# Side-chain replacements in a minibinder against a bacterial Aha1-like protein

The target was a bacterial protein containing an Activator of Hsp90 ATPase homologue 1/2-like C-terminal domain.

Target sequence: MTDATLTKTIFINAAPERVWTYLVEPEKLARWFHESDKLLDAGQDYALLRENKGKPDPKMCWGRVLVSEPPHRLVYTFTHAFLGGHETEVAWQLEEAFGGTKLTLVHSGFEAFTGDVFDMLTSHDKGWDQHFTRLRVVAS

Starting binder, 77 residues: MTEKEKLKKYQKKYTYEGLKATLQMLFFFKEFNEDDLANPEETSEQELRKAESSYKDKKERIAELEEIKKIFDRARQ

The predicted pose of the binder on its target:
Amino acid sequence: MTDATLTKTIFINAAPERVWTYLVEPEKLARWFHESDKLLDAGQDYALLRENKGKPDPKMCWGRVLVSEPPHRLVYTFTHAFLGGHETEVAWQLEEAFGGTKLTLVHSGFEAFTGDVFDMLTSHDKGWDQHFTRLRVVAS
Amino acid sequence: MTEKEKLKKYQKKYTYEGLKATLQMLFFFKEFNEDDLANPEETSEQELRKAESSYKDKKERIAELEEIKKIFDRARQ
């Protein structure tokens, strides 16, 4: 049985300590993903905010940081309004690789979606690819 | 195919609540792509092509599901 899990691995031309700051610091998150309402650290409830481009500034997604072990491991829950109270989990692993960083994303828990899980998977799959294109640039 | 036959066919794949949830999710991602396309100067050409492709796919899928949802809507009246 195939689980509803996305796994992505990319390589970034920067040390894990630098890449880490782009995963947890609000202003750096804003450059490739979405600005957070606070520094992401273990035990914190957090929100990612809509970009302020003439639109209201509501929470677009939110969750709780479960693990923060800089610069190597960050795990948080991740939900949207359309998930009806169900949570997904985003897990980041950073490893030193040949003078840069091997960054692995595991995003799981989509099987709880009450709608079309395949549409959910493909939408997040493409969304992460778009984000990673920008992350490689800004964090290098 | 009659309306009744279409509804029976689509009920094999969808629930009404599932259609609403999927549409809500697709609109969320479509809006995200719209934001990227509105700010092309901050976005690489590769990023723009990916956003345009994803935006087109979202619009097509939304239109498809909205037509299906109309069938469910009529059956619920």

The target's site combined a hydrophobic patch (Met60, Phe82, Phe113, Met120) with a polar helical face running from Ser123 to Arg134. The binder laid its second helix over the patch and its third along the polar face. All structures and binding effects here were computed, not measured in a laboratory. Each design was compared with its parent, the best design up to that point.

## 1. Alanine 51 to valine

Ala51, in the binder's third helix, only grazed target Gln130. With valine in place, the binder was predicted to bind better, and this design became the parent.

Valine also made little contact, but the hydrogen bond to Gln130 passed from binder Asn33 to binder Asp36. The larger side chain may have acted indirectly, by settling its neighbours.

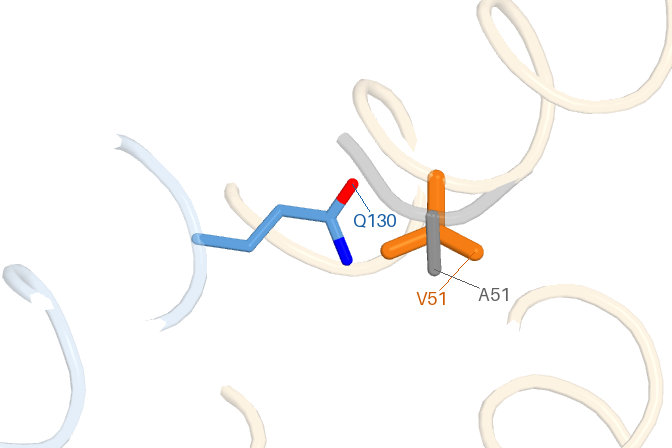
Alanine 51 to valine beside target Gln130, with the old side chain gray, the new one orange and the target blue. Dashes in these pictures mark polar contacts in a single prediction; the text counts only contacts that most of the models share.

## 2. Aspartate 36 to glycine

Binder Asp36, in the second helix, hydrogen-bonded to target Gln130. Replacing it with glycine lowered the predicted affinity, so the parent stayed.

Glycine made no lasting contact, and binder Glu31 and Phe32 lost their packing against target Arg50 and Met60, although Phe32 gained target His131. Both the missing bond and glycine's tendency to loosen helices probably mattered.

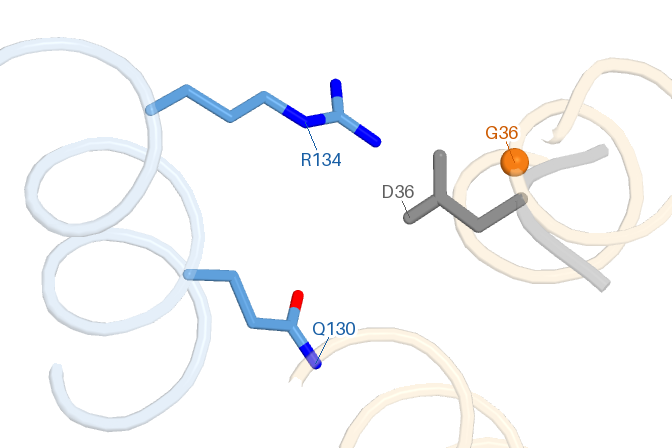
Aspartate 36 to glycine, with target Gln130 and Arg134.

## 3. Alanine 21 to asparagine

Ala21, in the binder's second helix, rested against target Phe113. When asparagine went in, the computed affinity held, and the replacement was not kept.

Asparagine preserved the packing and added a hydrogen bond to target Thr114. That bond may have only repaid the cost of taking polar groups out of water.

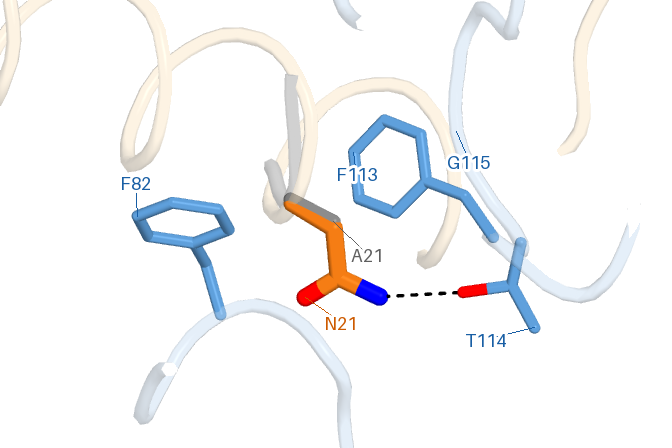
Alanine 21 to asparagine near target Phe113 and Thr114.

## 4. Lysine 50 to methionine

In the parent, Lys50 of the binder's third helix had no steady hold on the target. Methionine was predicted to strengthen binding greatly and was carried forward.

It packed against target Asp129, Gln130 and Thr133. Binder Glu47 also traded its packing on Thr133 for packing on target Gln130 and Arg134, plus a hydrogen bond to Gln130. Even polar residues expose carbon surfaces, and a flexible, uncharged chain probably covered these without the cost of burying lysine's charge.

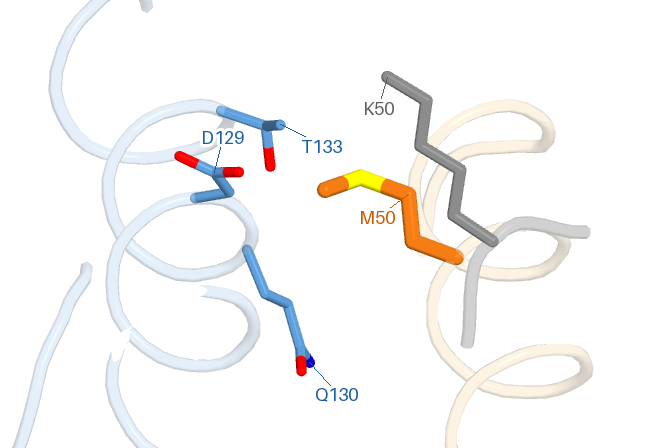
Lysine 50 to methionine, with target Asp129, Gln130 and Thr133.

## 5. Glutamine 24 to glutamate

Binder Gln24, in the second helix, lay against target Phe82. With glutamate there, the binder was expected to bind about equally well, and the parent stood.

The Phe82 contact survived, probably because the two side chains have similar shapes. Binder Glu31 lost a salt bridge to target Lys55 at no apparent cost.

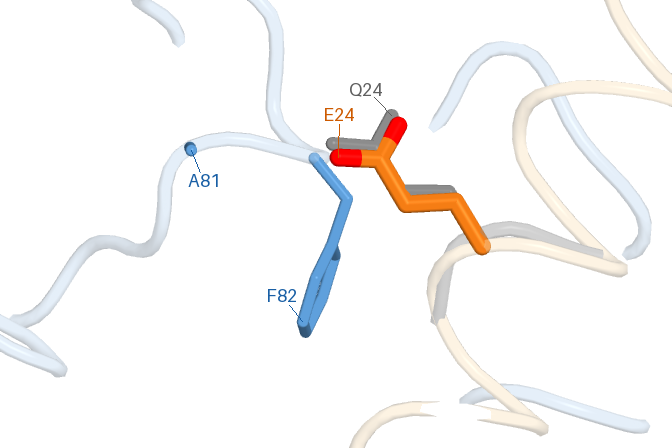
Glutamine 24 to glutamate beside target Ala81 and Phe82.

## 6. Serine 54 to asparagine

Ser54, in the binder's third helix, just brushed target Lys126. The change to asparagine left the modelled affinity steady and was not adopted.

Asparagine packed against Lys126, and binder Thr43 gained a hydrogen bond to target Arg134. These contacts were perhaps too exposed to add much.

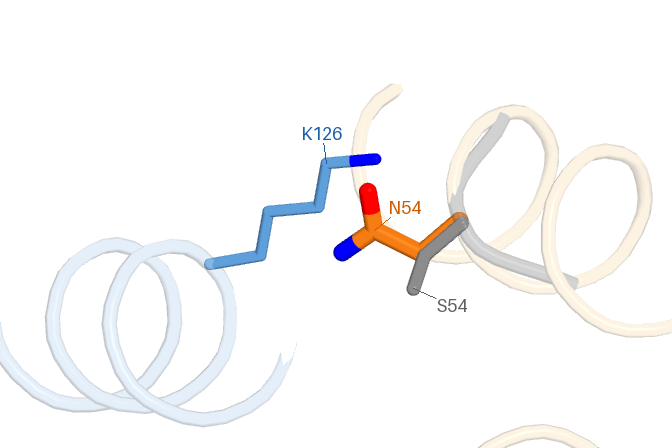
Serine 54 to asparagine beside target Lys126.

## 7. Glutamine 46 to glutamate

Binder Gln46, in the third helix, lightly touched target Thr133. When glutamate took its place, predicted affinity stayed about level, and the parent remained.

Glutamate packed against Thr133 but formed no salt bridge, so its charge probably had little to offer.

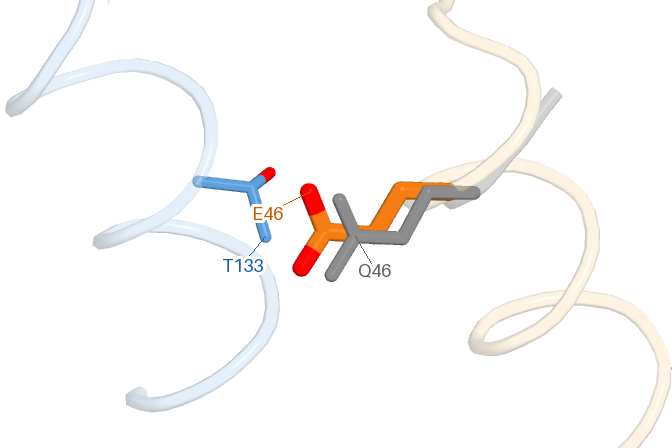
Glutamine 46 to glutamate beside target Thr133.

## 8. Valine 51 to threonine

By now, binder Val51 packed against target Gln130. Threonine was predicted to weaken binding, and valine stayed.

Threonine swaps one of valine's methyl groups for a hydroxyl. It hydrogen-bonded to Gln130, but binder Asp36 and Glu47 lost their own bonds to that residue, and Glu47 its packing there. The hydroxyl seems to have competed with a better arrangement.

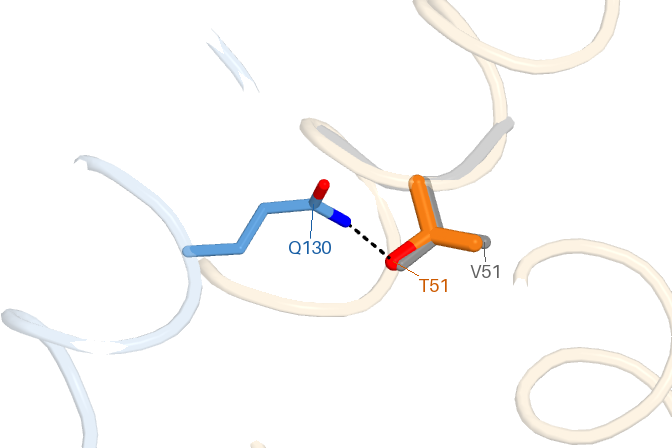
Valine 51 to threonine beside target Gln130.

## 9. Alanine 63 to lysine

Ala63, in the binder's third helix, had no regular target contact. With lysine in place, predicted binding was much the same, and alanine was retained.

Lysine found no partner either, presumably because the position lay outside the interface.

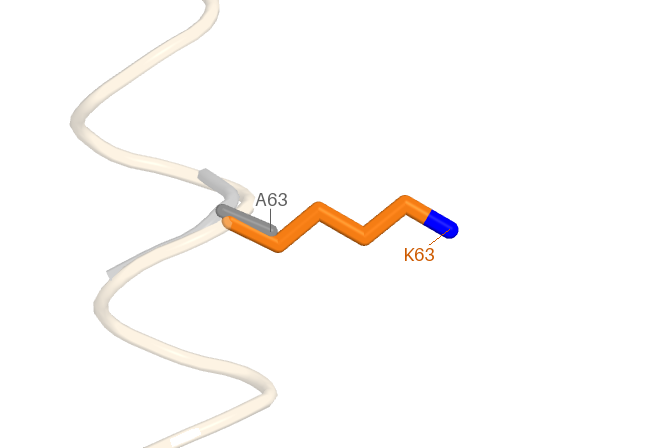
Alanine 63 to lysine, with no target residue near enough to draw.

## 10. Replacements at 24, 43, 46 and 54

This design combined glutamine 24 to glutamate, threonine 43 to leucine, glutamine 46 to glutamate and serine 54 to asparagine. Binder Gln24 lay against target Phe82, while Thr43 (in a binder loop), Gln46 and Ser54 skimmed target Arg134, Thr133 and Lys126, respectively. With these changes the predicted affinity rose, and all four entered the parent.

Glu24 kept its contact, Glu46 and Asn54 packed against their partners, and Leu43 still only skimmed Arg134. Binder Lys58 gained a hydrogen bond to target Ser123, while binder Glu31 lost its bridge to target Lys55. Three replacements had been neutral alone and leucine was never tested alone, so the gain could reflect either leucine or small effects adding up.

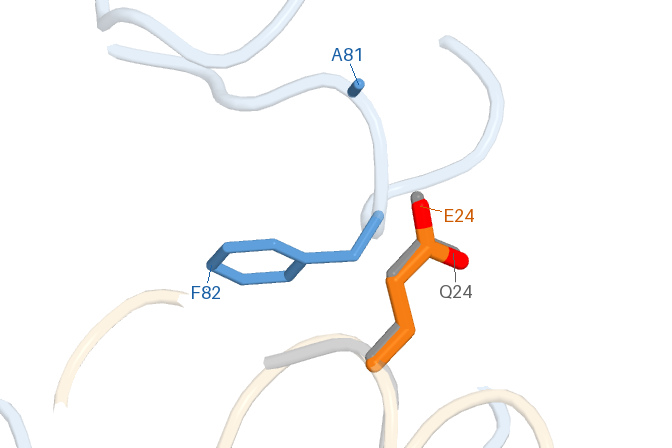
Glutamine 24 to glutamate, with target Ala81 and Phe82.

## 11. Methionine 50 to asparagine

Binder Met50 covered target Asp129, Gln130 and Thr133. When asparagine was put there, computed affinity fell, and methionine was kept.

Asparagine made no stable contact, and binder Glu46 and Glu47 lost contacts too. Like the earlier lysine, it suggested that this spot needed both reach and a nonpolar tip.

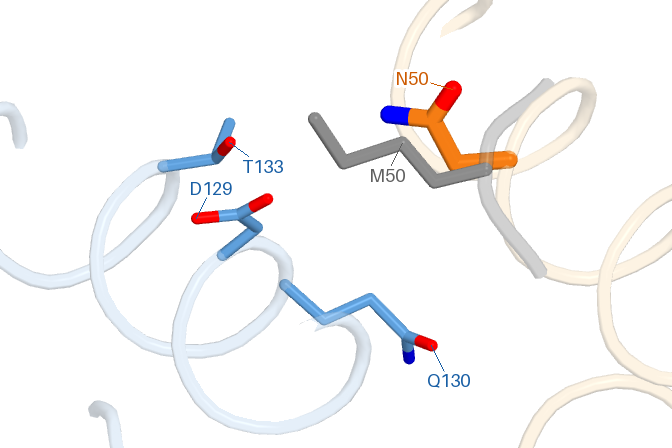
Methionine 50 to asparagine near target Asp129, Gln130 and Thr133.

## 12. Replacements at 29, 31, 36 and 54

The replacements were phenylalanine 29 to tyrosine, glutamate 31 to leucine, aspartate 36 to histidine and asparagine 54 to aspartate. In the binder, Phe29 packed against target Ser123 and His124, Glu31 paired with target Arg50, Asp36 held target Gln130 and Arg134, and Asn54 touched target Lys126. The set was predicted to weaken binding and was dropped.

Tyr29 added hydrogen bonds to target His80 and His124, and Asp54 formed a salt bridge with Lys126. However, Leu31 and His36 had no steady partners, and binder Glu47 and Val51 came away from Gln130. The losses probably outweighed the gains, though no single replacement could be blamed.

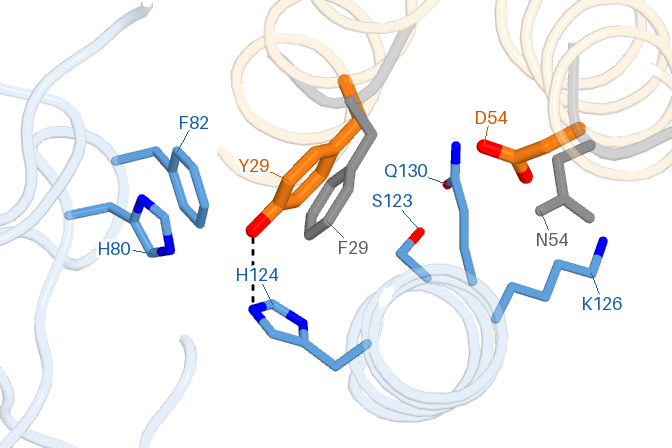
Phenylalanine 29 to tyrosine and asparagine 54 to aspartate, with target His80, His124 and Lys126.

## 13. Replacements at 13, 25, 32 and 43

This design changed lysine 13 to asparagine, methionine 25 to lysine, phenylalanine 32 to histidine and leucine 43 to glutamate. Binder Met25 nestled among target Phe82, Phe113, Asp119 and Met120, and binder Phe32 lay on target His34 and Met60. Binder Lys13, in the first helix, and Leu43 grazed target Asp116 and Arg134, respectively. With all four in place, the binder was expected to bind far worse, and the parent stood.

The complex could not be modelled reliably, leaving no contacts to interpret. Placing a charge in the hydrophobic patch with Lys25 was a plausible cause, but it was not tested separately.

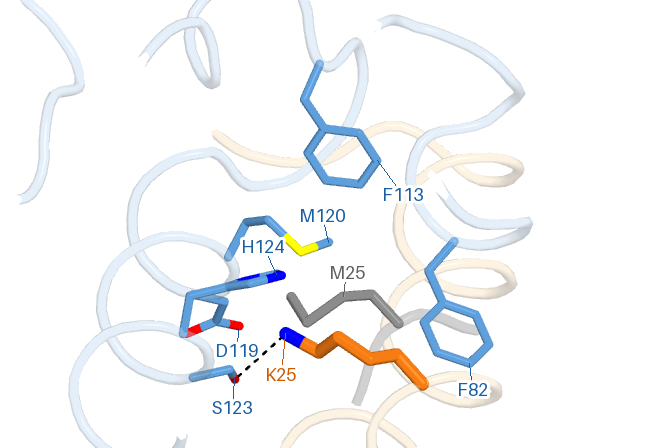
Methionine 25 to lysine among target Phe82, Phe113, Asp119 and Met120.

## 14. Aspartate 57 to glutamate

Asp57, in the binder's third helix, formed a salt bridge with target Lys126. Lengthening it to glutamate left predicted affinity steady, and aspartate stayed.

The bridge persisted, probably because the flexible lysine could meet either acid.

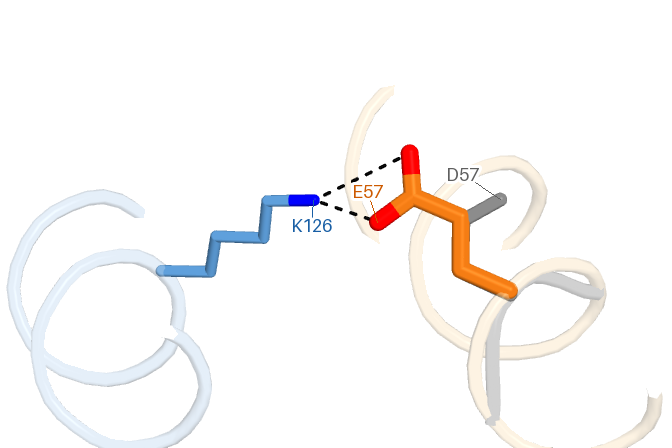
Aspartate 57 to glutamate beside target Lys126.

## 15. Alanine 21 to arginine

Binder Ala21 still rested on target Phe113. When arginine went in, modelled affinity held, and the parent was unchanged.

Arginine kept that packing. Since asparagine had also been tolerated, the position probably had room to point larger side chains toward water.

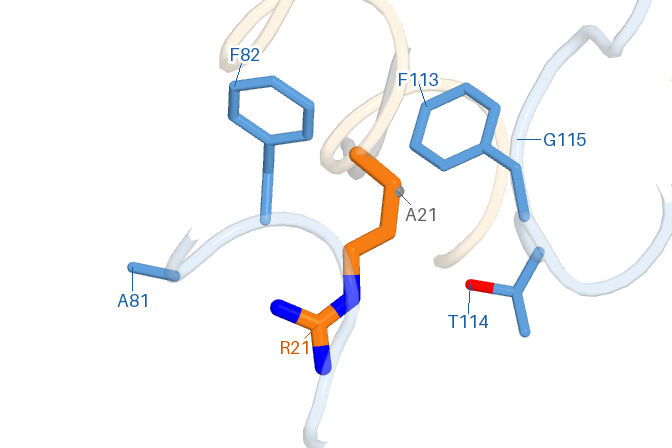
Alanine 21 to arginine near target Phe82, Phe113 and Thr114.

## 16. Aspartate 57 to alanine

This replacement removed the charge that paired binder Asp57 with target Lys126. It was predicted to leave binding about unchanged and was not carried forward.

Alanine scarcely reached Lys126. The salt bridge apparently contributed little, as is common for ion pairs exposed to water.

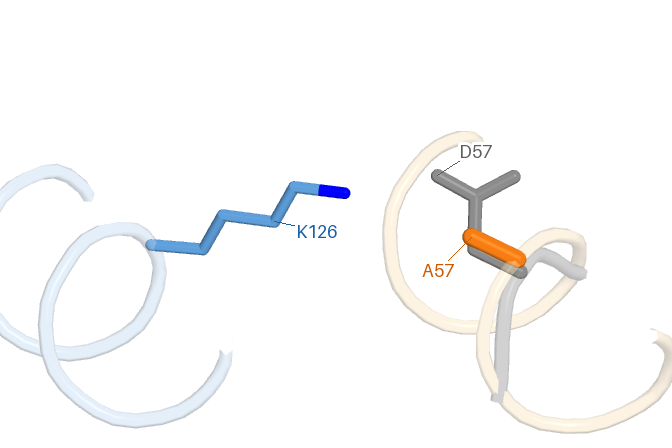
Aspartate 57 to alanine beside target Lys126.

## 17. Threonine 22 to lysine

Thr22, in the binder's second helix, hydrogen-bonded to the backbone of target Asp116 and packed against both that residue and target Asp119. With lysine there, predicted binding was far worse, so threonine stayed.

Lysine formed salt bridges with both aspartates, but the backbone bond vanished. Binder Ala21, Phe32 and Arg61 also lost packing against target Phe113, His34 and Asp119, respectively. The long side chain probably disturbed a close fit that matching charges could not replace.

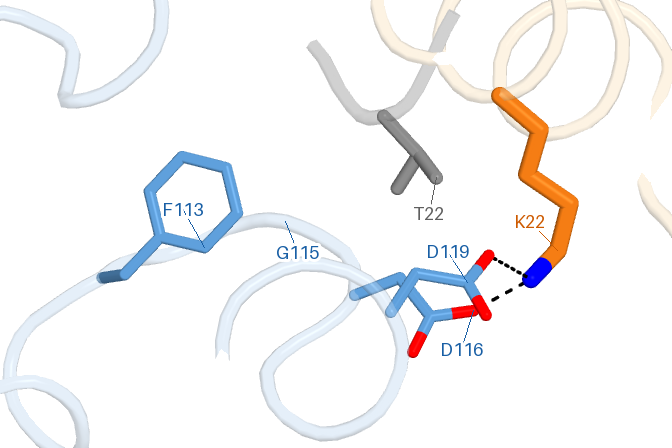
Threonine 22 to lysine, with target Phe113, Asp116 and Asp119.

## 18. Glycine 18 to serine

Binder Gly18, in the second helix, skirted the target loop of Thr114, Gly115 and Asp116. After the change to serine, computed affinity held steady, and the parent was kept.

Serine touched the loop just as lightly, suggesting room for a small side chain but little to gain from it.

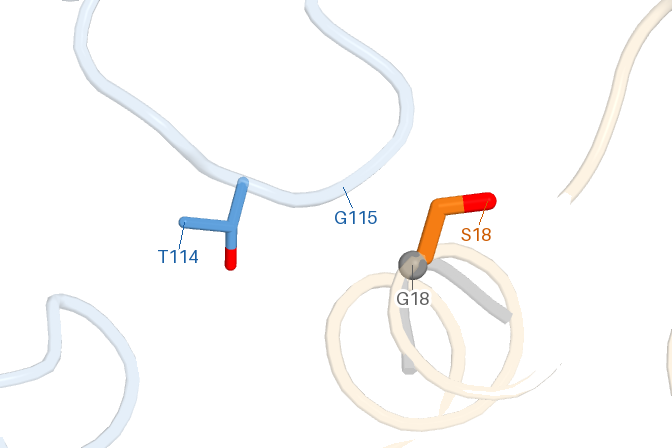
Glycine 18 to serine near target Thr114 and Gly115.

## 19. Replacements at 28, 29, 35 and 46

This design combined phenylalanine 28 to isoleucine, phenylalanine 29 to alanine, aspartate 35 to alanine and glutamate 46 to arginine. Binder Phe28 lay on target Met60, His80 and Phe82, and binder Phe29 on target Ser123 and His124. Binder Asp35 paired with target Arg50, and binder Glu46 touched target Thr133. The combination was predicted to weaken binding greatly and was discarded.

No trustworthy placement of the binder emerged. Losing two adjacent aromatic rings may have hollowed out the interface, though the charge changes could also have contributed.

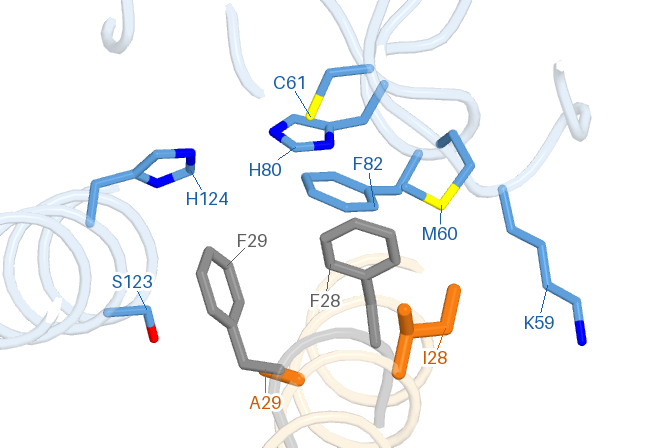
Phenylalanine 28 to isoleucine and phenylalanine 29 to alanine, laid onto the parent's pose near target Met60, His80, Phe82, Ser123 and His124.

## What the predictions favored

The best overall was design 10, predicted to bind far better than the start, with a confidently modelled interface. It carried Glu24, Leu43, Glu46, Met50, Val51 and Asn54.

Final sequence: MTEKEKLKKYQKKYTYEGLKATLEMLFFFKEFNEDDLANPEELSEEELRMVESNYKDKKERIAELEEIKKIFDRARQ

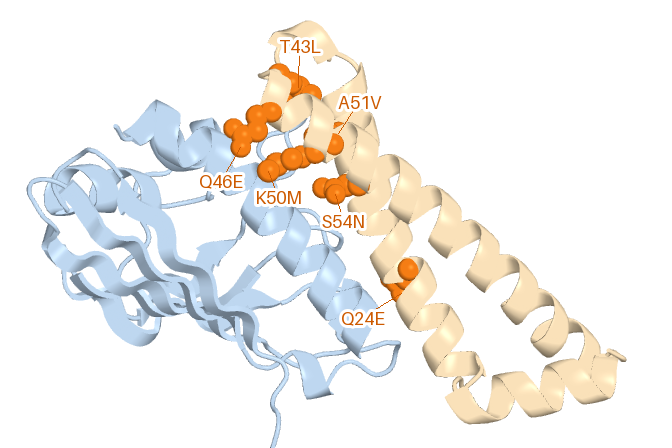
The final complex, with the target pale blue, the binder pale orange and side chains that differ from the start as orange spheres.

On the binder's second helix, the predictions favored a compact threonine at 22, bonded to the target backbone, followed by large hydrophobic residues at 25, 28, 29 and 32 over and around the hydrophobic patch. Those four were changed only in groups, so their individual importance remained uncertain.

Around target Gln130, the predictions favored a long nonpolar side chain at binder position 50 and a branched nonpolar one at 51, with acids at 36 and 47 engaging target Gln130 and Arg134. Binder positions 18, 21, 57 and 63 tolerated the replacements tried.

The choices to avoid were lysine at 22, glycine at 36, polar residues at 50 or 51, and combinations that stripped or charged the hydrophobic face. An added hydrogen bond or salt bridge did not improve predicted binding when it came at the expense of the fit around it.